Biochemist: Which surface of cellulose synthase subunit D, from Burkholderiaceae, does this 80-residue minibinder cover?

The target is: MVPILDYLLEHQISPQWRGMLTALASEFEAQIGRDELRQLMHRVGSRFAAAHPLPACESTAELARTLNLYWHDMDWGYVELADEAESLRIVHYCAPLQAFGGTALAWTPAFLEGVYQTWLSALGAQGLSVAQTSGYSEDTAIEFRLGRHPV

The starting binder is: STAAERLEQAKKNAWYAVEQLSRKARELGLDKNEDLRRAAERFERKYDRGEFEDKAEVEEVFEEFVKQYDEAVAEYRRRQ

The predicted pose of the binder on its target:
């Protein structure tokens, strides 16, 4: 039995790009340290978000709906948000990061870290940071938190 | 997590997957495939009516949908 979202990802990642992206990530891993790769992907996420600004949102529920319209339209999975006392919990499911190959899952989620940081800062969360708080799980989930974090 | 939490997450994941694969099937012109449509409708009815007993049942019904999806896509590719 294949996990449900693993099956979906195998059918969403375009063969046109998959081999090239895997080879690109492998070459980067051969040349660049993992911390630097995370920083690179974070900056890539920032560029992506700056090119795709979100409309103003008045609540966490409205933000989640807005994000999921966007993510569903581009086949980038879906997100769940939870307000917690001192942070916003962000769980992103089914991001097609397997396109970069399995070993790159250790650093490619920083793309989403950069996307969420840039979007949330533009929506008024300046002075707070987004940090990845889980690895890429067996359910294809990646957890992030927006809050006060040491840099 | 509890069994109830795992069931709820499995339902959400399966719903997302059925929705996205059904969209891809429509893009390929496979939305007229009756077996695939029936499999998607069976999942959707159980989801809407809260009729899943546990995670294993969600997986079983999802696997029935996947079987029909794979067969439909394989037939489409043989005709290309």
């Amino acid at each position: 039995m294949v996990p449900i979202l693993d099956y979906l990802l195998e059918h969403q990642i375009s063969p046109q790009w998959r081999g090239m992206l895997t080879a690109l990530a492998s070459e980067f891993e051969a040349q660049i340290g993992r911390d630097e790769l995370r920083q690179l992907m974070h900056r890539v996420g920032s560029r992506f978000a700056a090119a795709h600004p979100l409309p103003a949102c008045e609540s966490t529920a409205e933000l989640a709906r807005t994000l999921n319209l966007y993510w569903h339209d581009m086949d980038w999975g879906y997100v769940e948000l939870a307000d917690e006392a001192e942070s916003l919990r962000i769980v992103h499911y089914c991001a097609p990061l397997q396109a970069f190959g399995g070993t790159a899952l250790a650093w490619t989620p920083a793309f989403l870290e950069g996307v969420y940081q840039t979007w949330l800062s533009a929506l008024g969360a300046q002075g707070l940071s987004v940090a990845q708080t889980s690895g890429y799980s067996e359910d294809t989930a990646i957890e992030f938190r927006l809050g006060r974090h040491p840099v | 997590s509890t069994a109830a939490e795992r069931l709820e997450q499995a339902k959400k994941n399966a719903w997302y997957a059925v929705e996205q694969l059904s969209r891809k099937a429509r893009e390929l012109g496979l939305d007229k495939n009756e077996d695939l449509r029936r499999a998607a409708e069976r999942f959707e009815r159980k989801y809407d009516r809260g009729e899943f007993e546990d995670k294993a049942e969600v997986e079983e019904v999802f696997e029935e949908f996947v079987k029909q999806y794979d067969e439909a896509v394989a037939e489409y590719r043989r005709r290309q």

Structural biologist: It covers the target's N-terminal helix, including Ile4, Leu5, Tyr7, Leu8 and His11, and a neighbouring patch around His72, Asp75, Gly77 and the strand residues Tyr78, Glu80 and Tyr93. Binder helix 1 spans both regions, while helix 3 meets the N-terminal one. All structures and binding effects here are computed rather than measured. Each variant is compared with the reference, the best design so far.

Biochemist: Rank Glu59Asp against the starting design. Which binds more strongly?

Structural biologist: Neither; they are predicted to be equivalent. Both acidic side chains rest against target Met1 from helix 3, so shortening this one preserves its contact. The reference keeps Glu59.

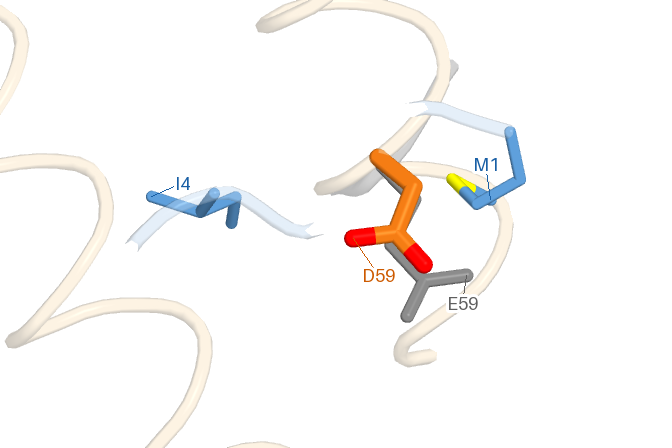
Glu59Asp beside target Met1 and Ile4, with the old side chain gray, the new one orange and target residues blue. Each close-up shows one of several predicted models, with close polar atoms joined by dashes; the discussion ignores those that don't recur across predictions.

Biochemist: Does Ala14Gly damage binding?

Structural biologist: It doesn't; predicted binding improves, and Gly14 enters the reference. The alanine methyl on helix 1 sits against target Ile4, whereas glycine hardly reaches it. Removing the methyl might let the helices settle together, but the contacts alone don't explain the gain.

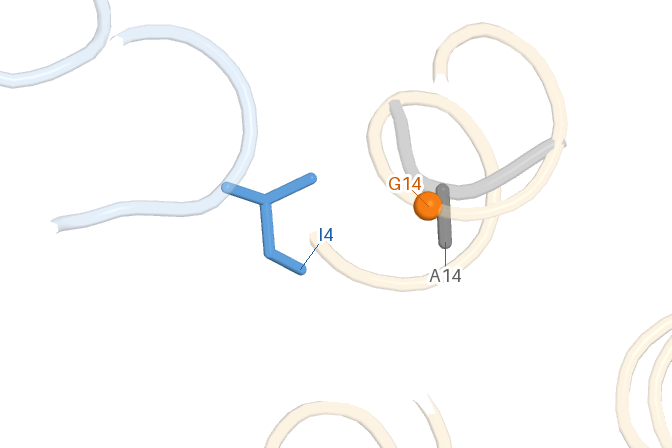
Ala14Gly beside target Ile4.

Biochemist: Could Asn13His cost the binder some grip?

Structural biologist: Yes, the modelled grip loosens, so Asn13 stays. On helix 1, asparagine touches target Leu5 and hydrogen-bonds to Tyr78. Histidine keeps both contacts and adds packing against target Tyr78 and Tyr93. However, binder Gln9 loses its bond to Tyr93, and binder Gln20 and Leu21 leave target Leu8, suggesting that the ring displaces its neighbours.

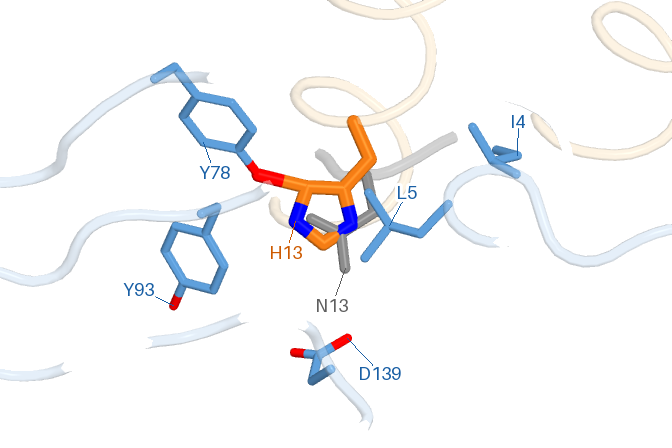
Asn13His among target Ile4, Leu5, Tyr78, Tyr93 and Asp139.

Biochemist: Which binds more strongly, Tyr16Trp or the reference?

Structural biologist: The reference, by a wide predicted margin. Tyr16, on helix 1, nestles among target Leu8, Gly77, Tyr78 and Cys94 and hydrogen-bonds to the Gly77 backbone. Tryptophan retains these contacts and also reaches target Gln12 and Asp75, while binder Gln20 loses touch with Leu8. The larger ring may fit poorly, though the contacts hardly account for so large a drop.

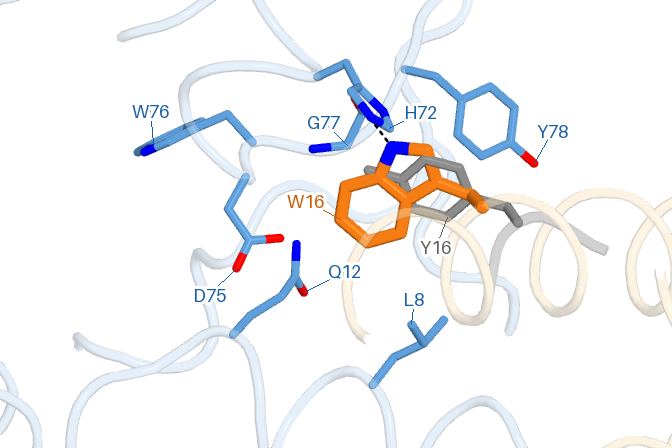
Tyr16Trp with target residues including Leu8, Gln12, Asp75, Gly77 and Tyr78.

Biochemist: Does Asn13Met+Tyr16Glu+Phe62Met harm binding?

Structural biologist: It does; predicted binding suffers greatly, and no reliable bound arrangement emerges. The edits remove Asn13's amide, which bonds to target Tyr78, the Tyr16 ring beside target Gly77, and the helix 3 ring covering target Ile4 and Tyr7. Any of these losses could matter.

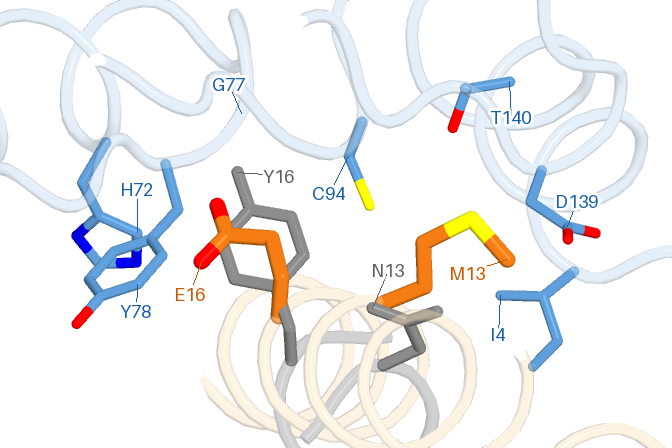
Tyr16Glu and Asn13Met with target residues including His72, Gly77, Tyr78 and Cys94.

Biochemist: Could Ala10Met+Leu21Pro+Arg23Glu weaken the grip?

Structural biologist: Yes, the computed grip loosens sharply, and the binder can't be placed with confidence. In the reference, Ala10 grazes target Ile4, Leu21 lies against target Tyr7, Leu8 and His11, and Arg23 forms a salt bridge with target Asp75. Proline could distort helix 1, glutamate could repel Asp75, and methionine could crowd Ile4, but their effects can't be separated.

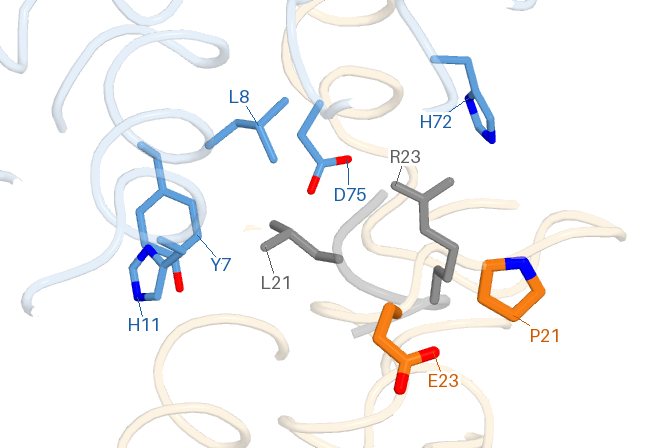
Leu21Pro and Arg23Glu, laid onto the reference's pose, with target Tyr7, Leu8, His11, His72 and Asp75.

Biochemist: How does Lys24Arg rank against the reference?

Structural biologist: They look equivalent in the prediction, so Lys24 stays. This helix 1 lysine hydrogen-bonds to the backbone of target His11, while arginine finds no lasting partner. That particular bond seems to contribute little.

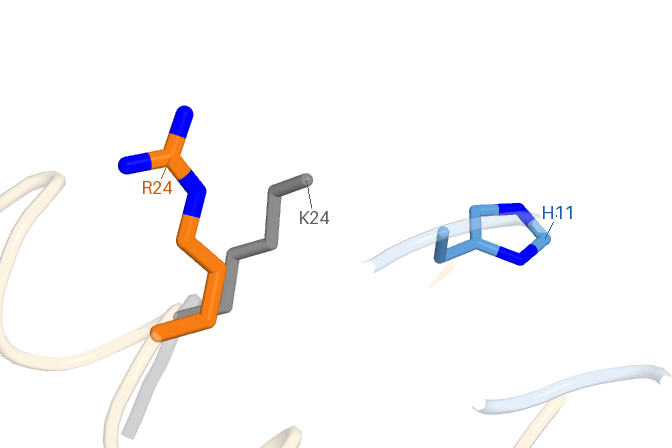
Lys24Arg beside target His11.

Biochemist: Does Tyr69Arg damage binding?

Structural biologist: No, binding is predicted to improve, and Arg69 joins Gly14 in the reference. This helix 3 position trades packing against target His11 for a hydrogen bond to Tyr7. Binder Lys12 also gains packing with target Tyr78 and Glu80, and binder Gln20 shifts from target Leu8 to Asp75. The benefit could come from arginine's long, hydrogen-bonding side chain or from that wider adjustment.

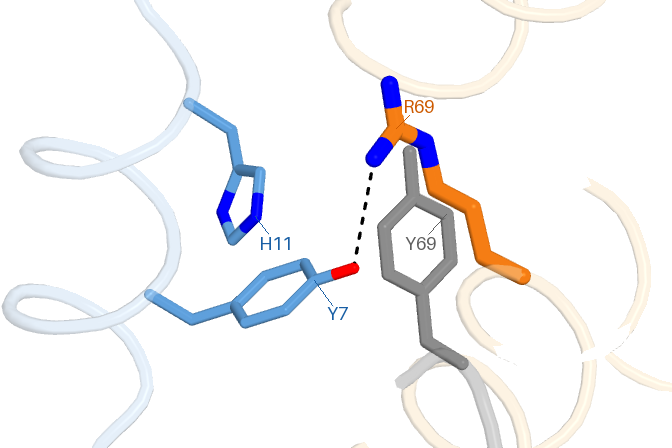
Tyr69Arg beside target Tyr7 and His11.

Biochemist: Could Gln20Ile+Glu63Ile+Arg69His cost some grip?

Structural biologist: Yes, the predicted grip loosens, and the reference stands. Ile20 still touches target Asp75, and His69 still bonds to target Tyr7. On helix 3, though, Ile63 gives up glutamate's packing and hydrogen bond with target Val2. Binder Arg23 and Lys24 also lose bonds to target His72 and Gln12, respectively. Those polar losses may explain it, without singling out an edit.

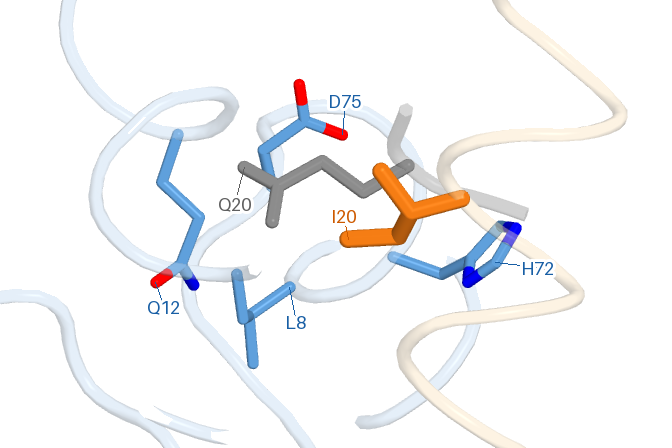
Gln20Ile among target Leu8, Gln12, His72 and Asp75.

Biochemist: Rank Lys55Pro+Glu63Ala+Arg69Tyr against the reference.

Structural biologist: The reference is predicted to bind far more strongly. Ala63 loses the contacts with target Val2, and Tyr69 only brushes target Tyr7 and His11, without arginine's hydrogen bond. Position 55 has no consistent target contact before or after, but proline might disturb helix 3. The blame can't be assigned to any one edit.

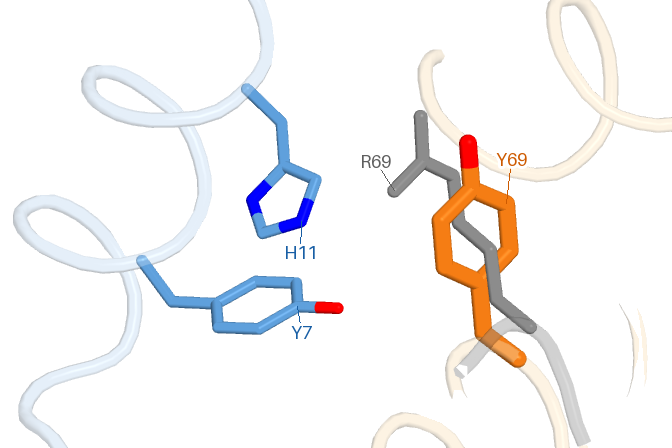
Arg69Tyr beside target Tyr7 and His11.

Biochemist: Does Leu21Tyr impair binding?

Structural biologist: It does; computed binding suffers badly, so the reference is unchanged. Leucine touches target Tyr7 and His11, and tyrosine adds Leu8 and a hydrogen bond to the Gln12 backbone. Meanwhile, binder Arg23 loses its salt bridge to target Asp75, and binder Gln9 and Lys24 lose bonds to target Tyr93 and Gln12. In these surroundings, the ring may fit only at its neighbours' expense.

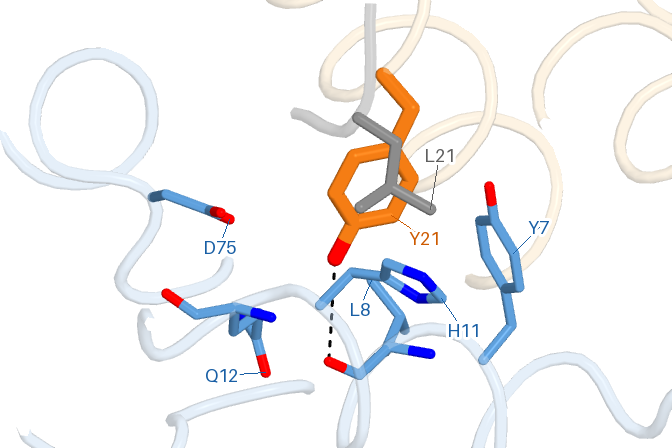
Leu21Tyr among target Tyr7, Leu8, His11, Gln12 and Asp75.

Biochemist: Could Val66Ala loosen the grip?

Structural biologist: No, the modelled grip stays about as before, and the reference stands. Alanine keeps valine's contact with target Tyr7 from helix 3, and its backbone adds a hydrogen bond to that residue. Elsewhere, binder Gln9 loses bonds to target Tyr78 and Tyr93, while binder Asn13 gains contact with target Cys94. Gains and losses may cancel.

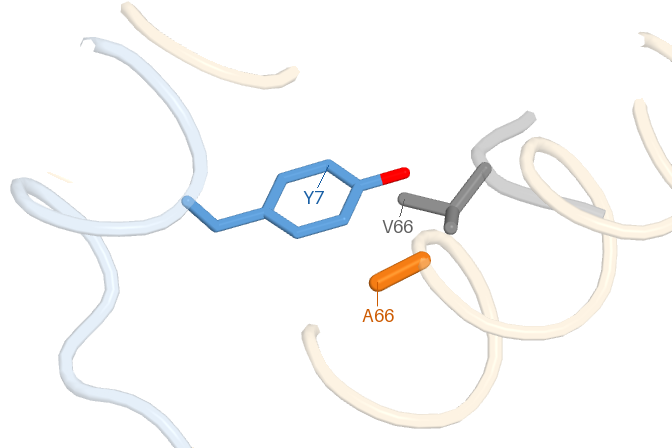
Val66Ala beside target Tyr7.

Biochemist: Which binds more strongly, Leu21Gln or the reference?

Structural biologist: The reference, according to the prediction. Glutamine still touches target Tyr7, but replaces leucine's packing against target His11 with a bond to its backbone. Binder Lys24 also loses its bond to target Gln12. A flexible amide probably covers these target rings less well.

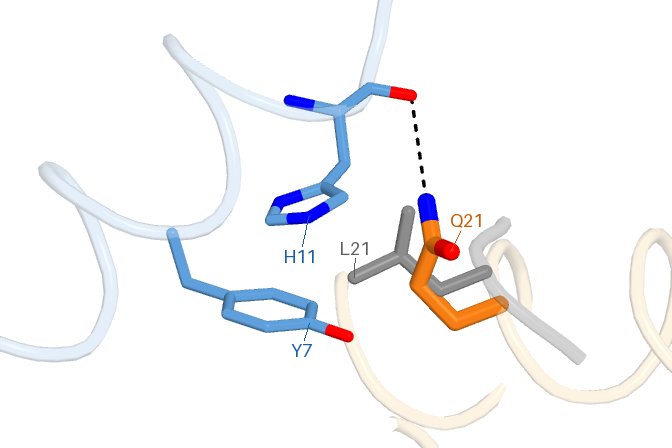
Leu21Gln beside target Tyr7 and His11.

Biochemist: Does Leu21Tyr+Glu63Ala+Val66Ala damage binding?

Structural biologist: It doesn't; predicted binding improves, and all three edits enter the reference. Tyr21 covers target Tyr7, Leu8 and His11, and now hydrogen-bonds to Asp75, although binder Arg23 loses its salt bridge there. Position 63 moves from target Val2 to Met1, and Ala66 stays against Tyr7.

On the same background, Leu21Tyr alone ranks far worse and Val66Ala alone is neutral. Smaller side chains on helix 3 may give the tyrosine room to settle differently, but Glu63Ala is never isolated, so the credit belongs to the combination.

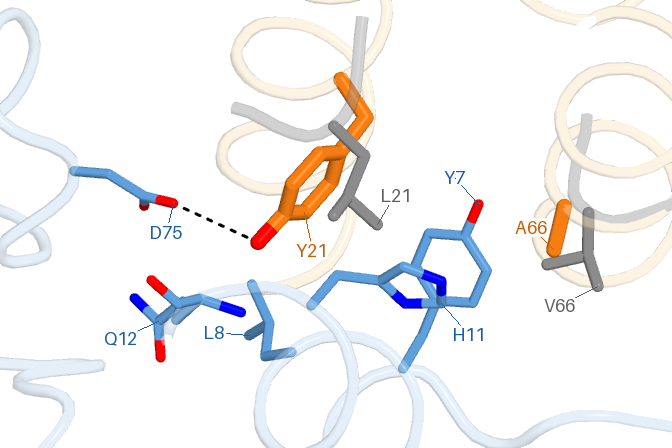
Leu21Tyr and Val66Ala among target Tyr7, Leu8, His11, Gln12 and Asp75.

Biochemist: Could Phe62Trp cost some grip?

Structural biologist: No, the grip is expected to stay much the same, and Phe62 remains. Both rings lie against target Ile4 and Tyr7. Tryptophan adds a hydrogen bond to the target's Val2 backbone without evident benefit, suggesting that the shared packing matters more.

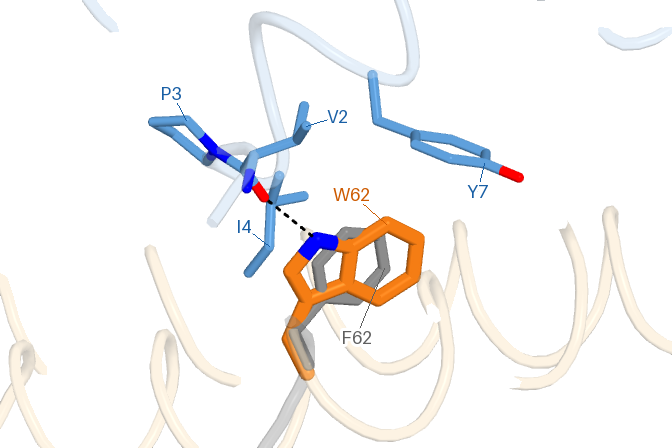
Phe62Trp beside target Val2, Pro3, Ile4 and Tyr7.

Biochemist: How does Arg69Tyr alone rank against this reference?

Structural biologist: Their predicted binding is about equal, so Arg69 stays. Tyrosine gives up the hydrogen bond to target Tyr7 and only skims Tyr7 and His11, while binder Tyr21 loses its bond to target Asp75. Arginine's earlier advantage therefore seems to depend on the surrounding sequence, and neither bond looks indispensable.

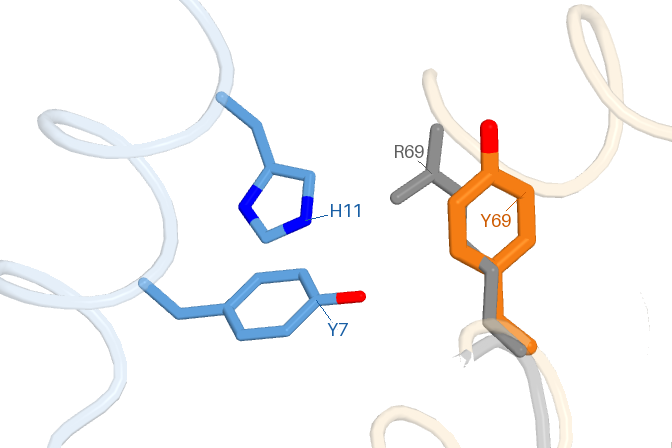
Arg69Tyr with target Tyr7 and His11.

Biochemist: Does Tyr16Gln harm binding?

Structural biologist: It does; predicted binding falls steeply. In this reference, Tyr16 touches target Leu8, His72, Gly77, Tyr78 and Cys94, and hydrogen-bonds to Asp75 and the Gly77 backbone. The variant yields no trustworthy placement, so its contacts are unknown. Presumably a smaller amide can't fill the ring's space.

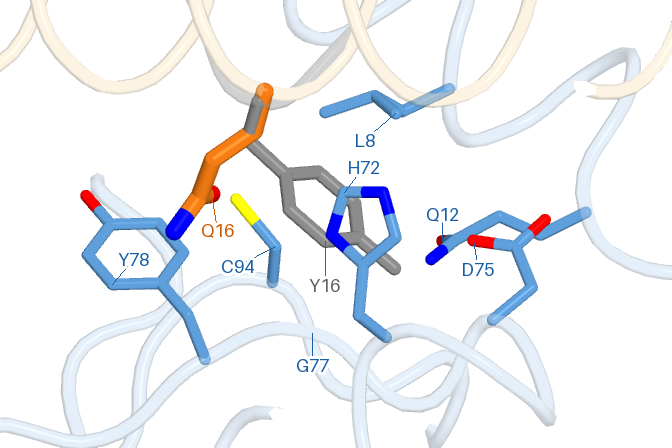
Tyr16Gln, laid onto the reference's pose, with target residues including Leu8, His72, Asp75, Gly77 and Tyr78.

Biochemist: Could Tyr16Met weaken the grip?

Structural biologist: Yes, the computed grip loosens greatly, and Tyr16 stays. Methionine still touches target Leu8, Gly77, Tyr78 and Cys94, but loses His72 and tyrosine's hydrogen bonds. Binder Gln20 and Tyr21 lose bonds too, although Arg23 regains its salt bridge to target Asp75. Hydrophobic contact alone appears insufficient here.

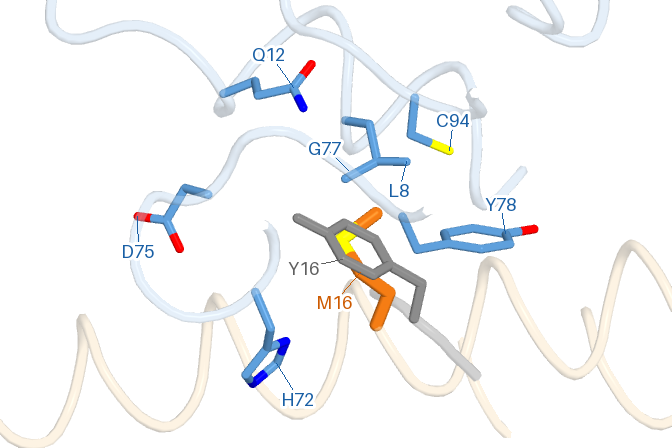
Tyr16Met with target residues including Leu8, His72, Asp75, Gly77, Tyr78 and Cys94.

Biochemist: Which design is best overall?

Structural biologist: The one carrying Ala14Gly+Leu21Tyr+Glu63Ala+Val66Ala+Tyr69Arg. It is predicted to bind far better than the start, and its interface is modelled with confidence.

Its sequence is: STAAERLEQAKKNGWYAVEQYSRKARELGLDKNEDLRRAAERFERKYDRGEFEDKAEVEEVFAEFAKQRDEAVAEYRRRQ

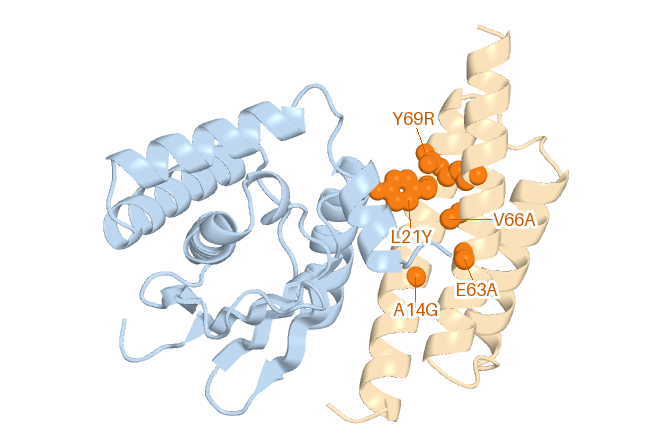
The whole final complex, with the target pale blue, the binder pale orange and side chains that differ from the start as orange spheres.

Biochemist: So what does this target want from a binder?

Structural biologist: The predictions most clearly favor tyrosine at binder position 16, with its ring between target Leu8 and Tyr78 and its hydroxyl available for hydrogen bonding. Tryptophan, glutamine and methionine all fall far short. Nearby, they prefer glycine to alanine at 14 and asparagine to histidine at 13. Binder Gln9 bonds to target Tyr78, and Lys12 and Lys24 pair with target Glu80 and Asp75, though the value of those contacts isn't isolated.

Along the target's N-terminal helix, either phenylalanine or tryptophan serves at binder position 62. Position 21 favors leucine over glutamine, and tyrosine comes out ahead only alongside alanines at 63 and 66. Binder Arg69 and Asp70 hydrogen-bond to target Tyr7, with arginine's benefit depending on context.

The predictions argue against replacing Tyr16 or adding bulk without considering the neighbours, since extra contacts at one position can cost others. Helix prolines and an acidic residue facing target Asp75 also look risky, although both appear only among combined edits.